The binder covers a surface made mostly of β-strands, where hydrophobic side chains lie among charged ones and loops line the edges. This surface belongs to a peptidase A2 domain-containing protein from Candidatus Kuenenbacteria, and the binder is a nanobody. All structures and outcomes here are computed, and none has been confirmed by experiment.

Target sequence: MNLVFPYKQLGQKYFPIIPLVLSRGRQVKIAEALVDSGANISVFNSALAEELGIKIESGEKIVLSSANSHMIGYLHKVKTRLGKAQLNLPIIFTKELTSSFNLLGREGFFNKFIVCFNDGKSKIKLTALN

Starting nanobody: QVQLQESGGGLVQAGGSLRLSCAASGSISIIYFMGWYRQAPGKQREFVAISDDEATQYAGSVKGRFTISRDNAKNTVYLQMNSLEPEDTAVYYCNVFTQFGHYWGQGTQVTVSA

A model of the two together, with the target as the first chain:
């Protein structure tokens, strides 16, 4: 299975930001995330968890460290759709997200797809491994 | 700027049918999803249905009764609502998700009487 997403244009630059469909119970929300091979796990703004009806603090507490600070988040597995592909994506939700974007990280995503960044054509291609 | 023109709402008796439509116009960018959400008085806006080029998805409460369809040439989405129940009463909002984010219609009232 191959999925192709155009990059998102922000000003004069193009970024590998792609849409995801997240589901919990009766709630279905569309989110965007930067495809980030430098992130071990996905990190999303907690506002999205609230919209999905997820009790954020019921997840496993995770402390994320950076050079100058620590960020507190809570890990949840979320039913996630990318095009036709269905995933049970591990996501850390945090109120302290410093990035302008949600991050789509390695766990549950990069280990299920070959991820090809085509900056010249401003496209990202996902090839399913299984 | 994307403008959304919704139509097809109204008053109907339980068991009846309505068809909603929503046409997107203006500065159209890449459209990822078109869909419908609804909001009953005093409740949170809830998902009804979405469609992209790959799949359709429905809320469990409407699956089998509602059908979403798209006419990509006209940038128009439809919601065929059959076997309507009083609990389907709500303002129905068209939603279009583009590479620049969400656009919402002004809403159309659907009222289902017993």

Residues are numbered sequentially along each chain, without an antibody numbering scheme. Each variant is made from the running best and compared with it, beginning with the starting nanobody.

What does F97Q do in CDR3, where the binder's F97 rests against target P19, I30 and E32? The modelled interaction gets weaker, so F97 stays. The variant cannot be placed reliably on the target, but a flexible, polar glutamine probably covers the proline and isoleucine less well than an aromatic ring.

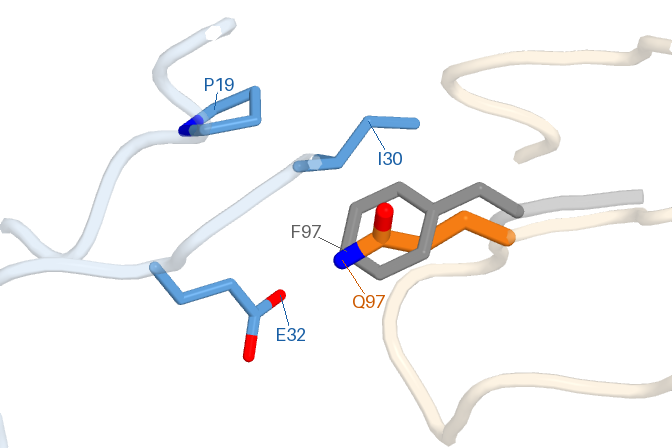
F97Q is shown beside target P19, I30 and E32, with the old side chain gray, the new one orange and the target's residues blue. Only one of the repeated predictions is pictured each time, with dashes for its possible hydrogen bonds; some don't hold up in repeat predictions, and the text doesn't count them.

How does Q99L fare, given that Q99 in CDR3 only grazes target K8 and E32? It is predicted to be helpful and joins the running best. L99 settles against target P6, although the binder's H102 loses contact with target I30. Leucine likely suits the nonpolar proline ring better than an amide does.

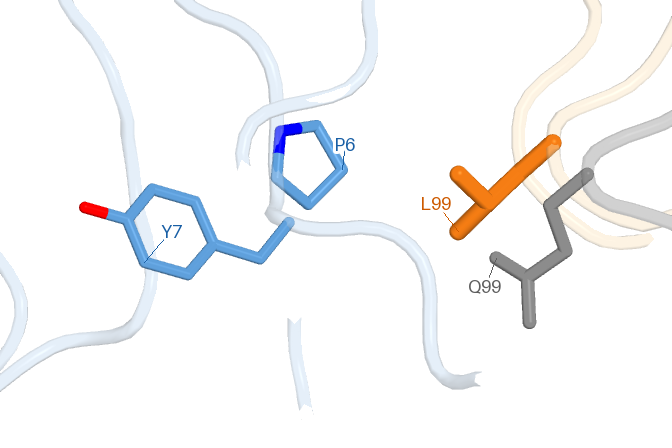
Q99L is shown with target P6 and Y7.

What happens when I30L and Y32F are made together in CDR1? The binder's I30 touches target P6, while its Y32 lies against target F5 and P19. The modelled interaction gets much weaker, and neither mutation is kept. No dependable binding geometry emerges. Either the altered branching or the missing hydroxyl could matter, and this pair cannot separate them.

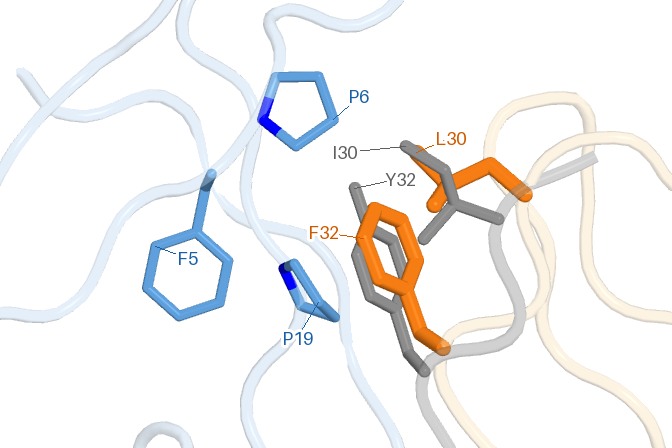
I30L and Y32F appear beside target F5, P6 and P19.

What comes of F33L, at a CDR1 position whose ring covers target P19, V21 and I30? The mutation is predicted to be very harmful and is dropped. The nanobody's placement becomes uncertain. Since leucine is also hydrophobic, this patch seems to need the breadth or flat shape of a ring as well.

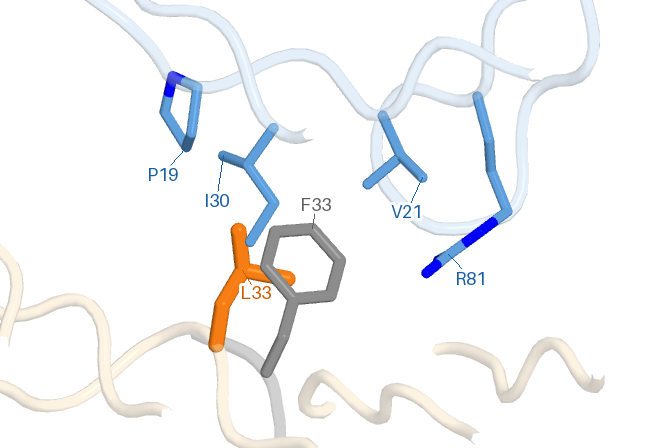
F33L is drawn with target P19, V21, I30 and R81.

How about F33Y together with F100S? F33 covers that same patch, while F100 in CDR3 has no consistent partner on the target. The modelled interaction gets much stronger, and both mutations enter the running best. Y33 keeps the ring's contacts and adds a hydrogen bond to the backbone of target P19, whereas S100 makes no lasting contact. That suggests the tyrosine contributes, but neither mutation is tested alone, so the gain belongs to the pair.

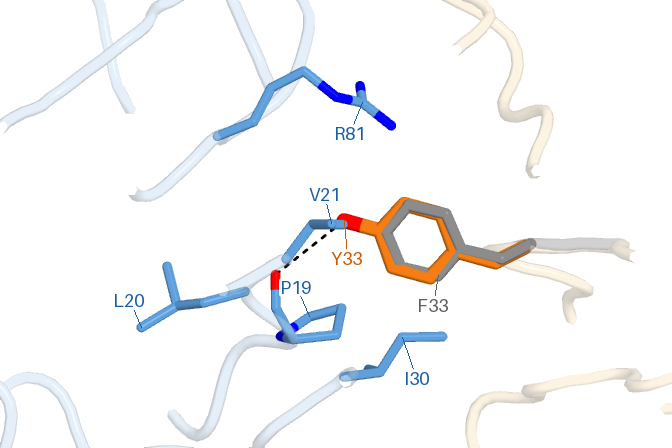
F33Y is shown among target P19, L20, V21, I30 and R81.

What follows from combining Y32K with I50F? The binder's Y32 leans on target F5 and P19, and I50 in CDR2 now meets target I30. This pair is predicted to be very harmful, leaving the running best unchanged. The complex is too uncertain to show new contacts. A charge in place of an aromatic ring, crowding by the larger phenylalanine, or both may be responsible.

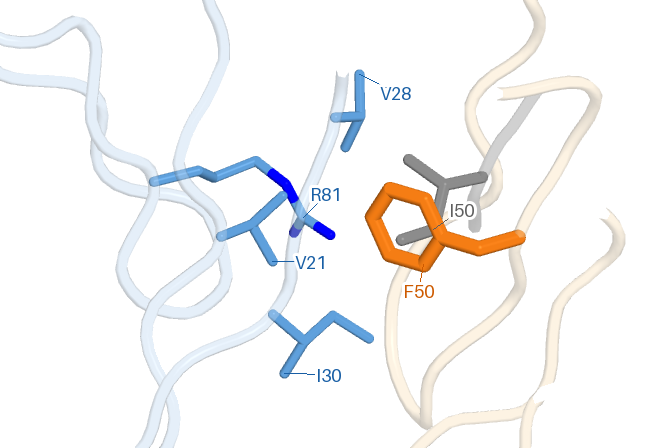
I50F appears with target V21, V28, I30 and R81.

What does L99E do, now that the binder's L99 lies against target P6 and K8? It weakens the modelled interaction, so leucine remains. E99 only brushes target P6 and Y7 and forms no salt bridge with K8. It apparently gives up nonpolar contact without gaining anything from the nearby positive charge.

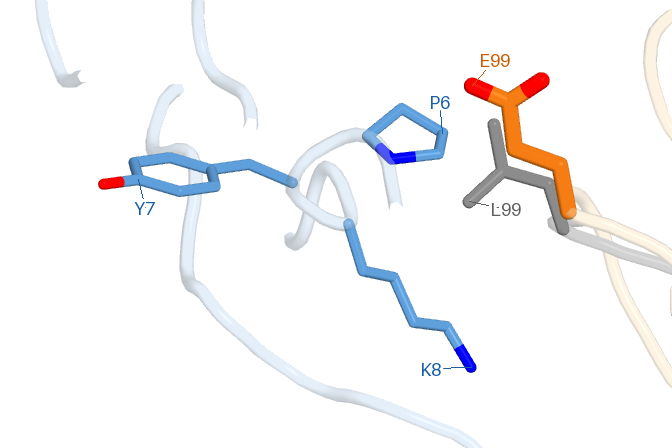
L99E is drawn beside target P6, Y7 and K8.

How does D52N affect CDR2, where D52 forms a salt bridge with target R81? The modelled interaction becomes far weaker, and D52 is retained. N52 merely skims target G83. The binder's Y33 also loses its hydrogen bond to P19, and its E54 loses contact with target L3 and G83. Asparagine is about the size of aspartate but neutral, so the charge pair probably helps to hold the neighboring contacts in place.

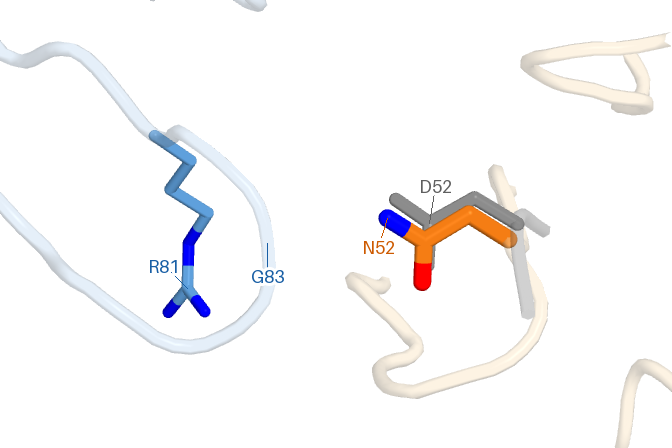
D52N is shown with target R81 and G83.

What about E54W, which replaces the CDR2 glutamate lying against target L3 and G83? This variant is predicted to be helpful and becomes the running best. W54 spreads across target M1, N2, L3, G83 and K84, and the wider coverage by its large ring plausibly explains the gain. The hydrogen bond from binder Y33 to target P19 disappears, so a design can improve without it.

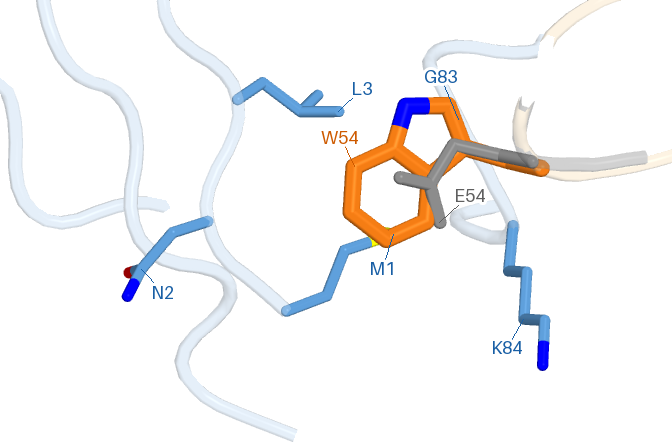
E54W appears among target M1, N2, L3, G83 and K84.

What happens when L99R puts a positive charge where leucine touches target P6 and K8? The modelled interaction gets weaker, and the mutation is set aside. R99 still reaches P6 and adds a hydrogen bond to the backbone of target Y7, so the contacts alone do not explain the loss. Repulsion from K8 is one possibility, though with glutamine and glutamate also trailing leucine, a general preference for a nonpolar side chain is the simpler reading.

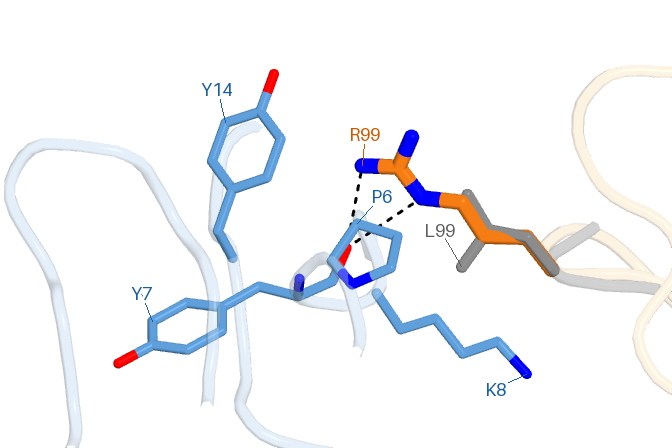
L99R is drawn with target P6, Y7, K8 and Y14.

How does Y33H fare, exchanging the ring over target P19, V21 and I30 for another aromatic one? It is predicted to be very harmful, so Y33 stays. The variant finds no well-defined position on the target. Histidine is smaller than phenylalanine or tyrosine and has a more polar ring, which probably fits this hydrophobic patch poorly.

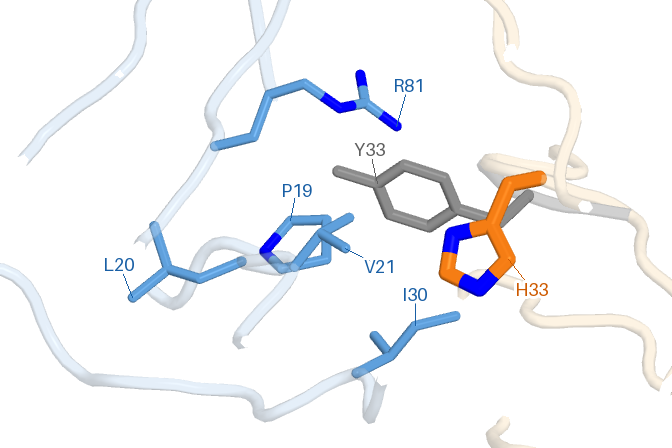
Y33H is laid onto the earlier design's pose, beside target P19, L20, V21, I30 and R81.

What does F97L bring to the site where the binder's phenylalanine meets target P19, I30 and E32? The result is a much weaker modelled interaction, and F97 is kept. New contacts cannot be read with confidence. As both leucine and glutamine fall short, ring size and shape seem to matter beyond hydrophobicity.

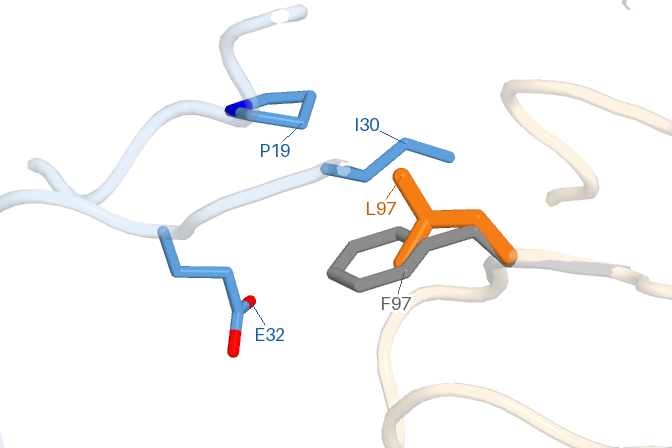
F97L is superimposed on the earlier design's pose, with target P19, I30 and E32.

What is the effect of pairing Y32F with A55E? The binder's Y32 contacts target F5 and P19, while A55 in CDR2 sits just within reach of target R81 and G83. The pair is predicted to be very harmful and is discarded. No trustworthy arrangement of the complex results. Both variants containing Y32F do badly, which hints that the hydroxyl matters, but each carries another mutation that could be the cause.

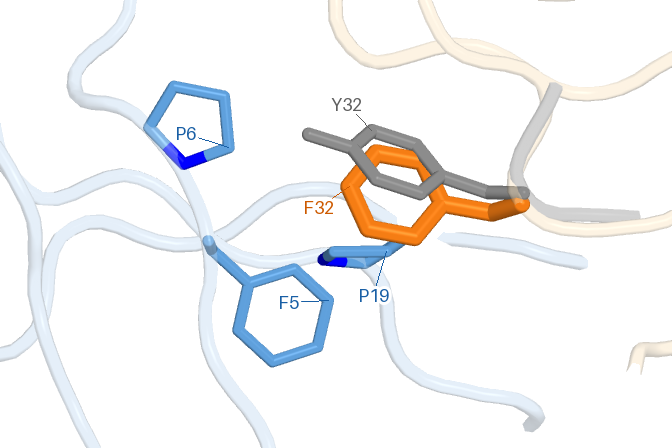
Y32F is laid onto the earlier design's pose, near target F5, P6 and P19.

How do F97I and L99I work together in CDR3? F97 spans target P19, I30 and E32, and L99 touches target P6 and K8. The modelled interaction gets much weaker, so neither is carried forward. I99 keeps leucine's partners, but I97 reaches only target I30. The nanobody also shifts, and its W54 loses target M1. Lost coverage at position 97 would fit the earlier results there, though L99I may share the blame.

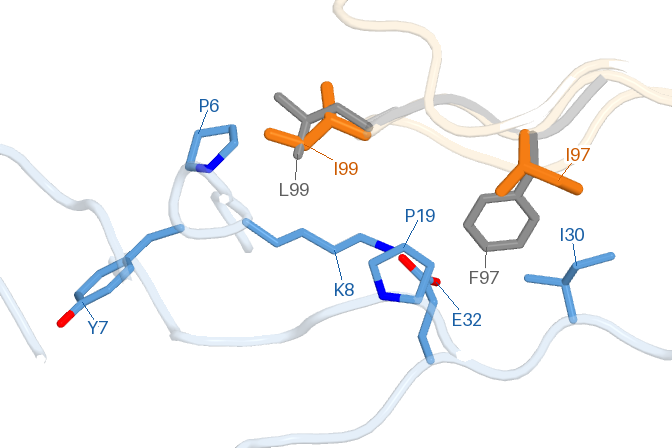
F97I and L99I are shown with target P6, Y7, K8, P19, I30 and E32.

What happens with A55Y and N95Y, two larger side chains? The binder's A55 lightly touches target R81 and G83, and N95 in CDR3 grazes target I30. Together they are predicted to be very harmful, and the running best stands. Y55 presses against target R81 and Y95 against target I30, while binder W54 loses target M1. These contacts do not readily explain so large a loss, although the added bulk may disturb the fit.

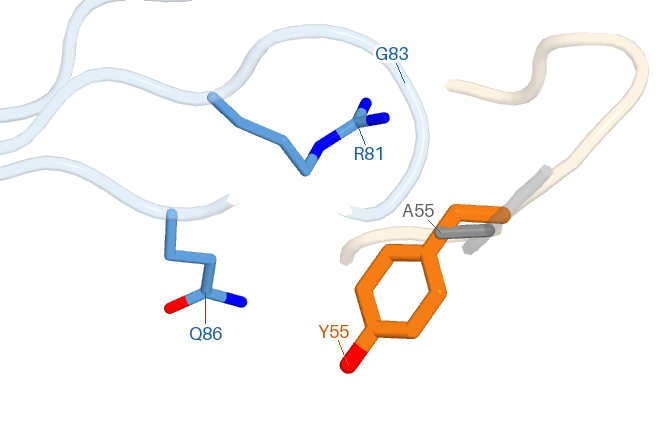
A55Y appears beside target R81, G83 and Q86.

What does Y33K do to the binder's contact with target P19, V21 and I30? It makes the modelled interaction far weaker, and tyrosine remains. Where this variant would sit is unclear. Lysine lacks a broad ring and brings a charge to a hydrophobic patch, both likely drawbacks.

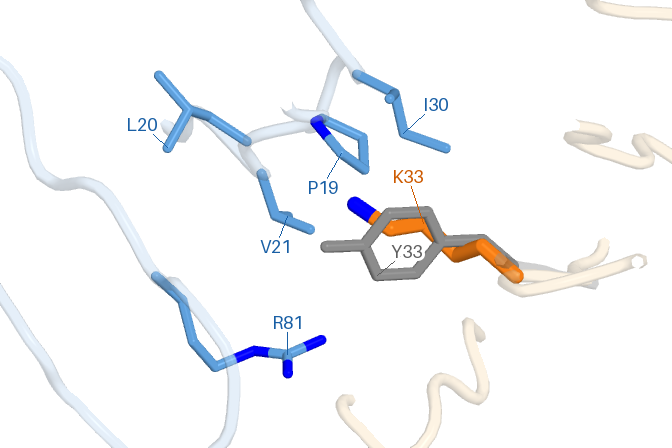
Y33K is superimposed on the earlier design's pose, with target P19, L20, V21, I30 and R81.

The best design overall carries F33Y, E54W, Q99L and F100S. Its interface is confidently predicted, and its modelled interaction is much stronger than that of the starting nanobody.

Final sequence: QVQLQESGGGLVQAGGSLRLSCAASGSISIIYYMGWYRQAPGKQREFVAISDDWATQYAGSVKGRFTISRDNAKNTVYLQMNSLEPEDTAVYYCNVFTLSGHYWGQGTQVTVSA

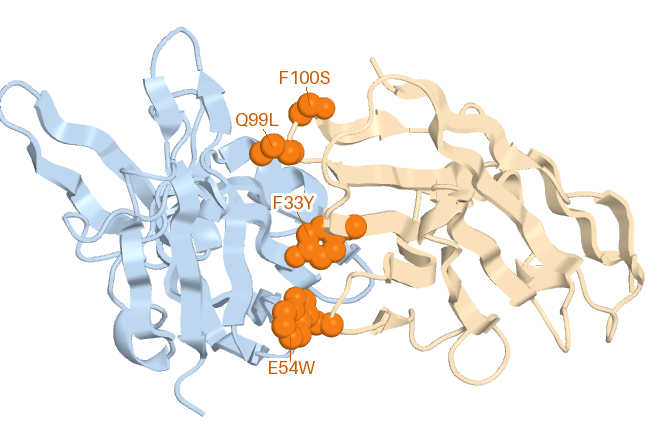
The whole final complex is shown with the target pale blue, the binder pale orange and the side chains that differ from the start as orange spheres.

Against this target, the predictions favor broad aromatic rings over the patch formed by P19, V21 and I30, supplied by the binder's Y33 and F97. Around them, they favor a negative charge at binder position 52 to pair with target R81, tryptophan at 54 to cover the start of the target chain and the G83–K84 loop, and leucine at 99 beside target P6 and K8. Binder I30, Y32 and I50 are sensible to keep, though they are changed only in pairs. The binder's Q57 and framework residues Y37, R45, E46 and F47 also make contacts, but their importance is untested. The predictions argue against smaller or non-aromatic side chains at 33 and 97, neutralizing D52, either charge at 99, and adding bulk at 55 and 95 together.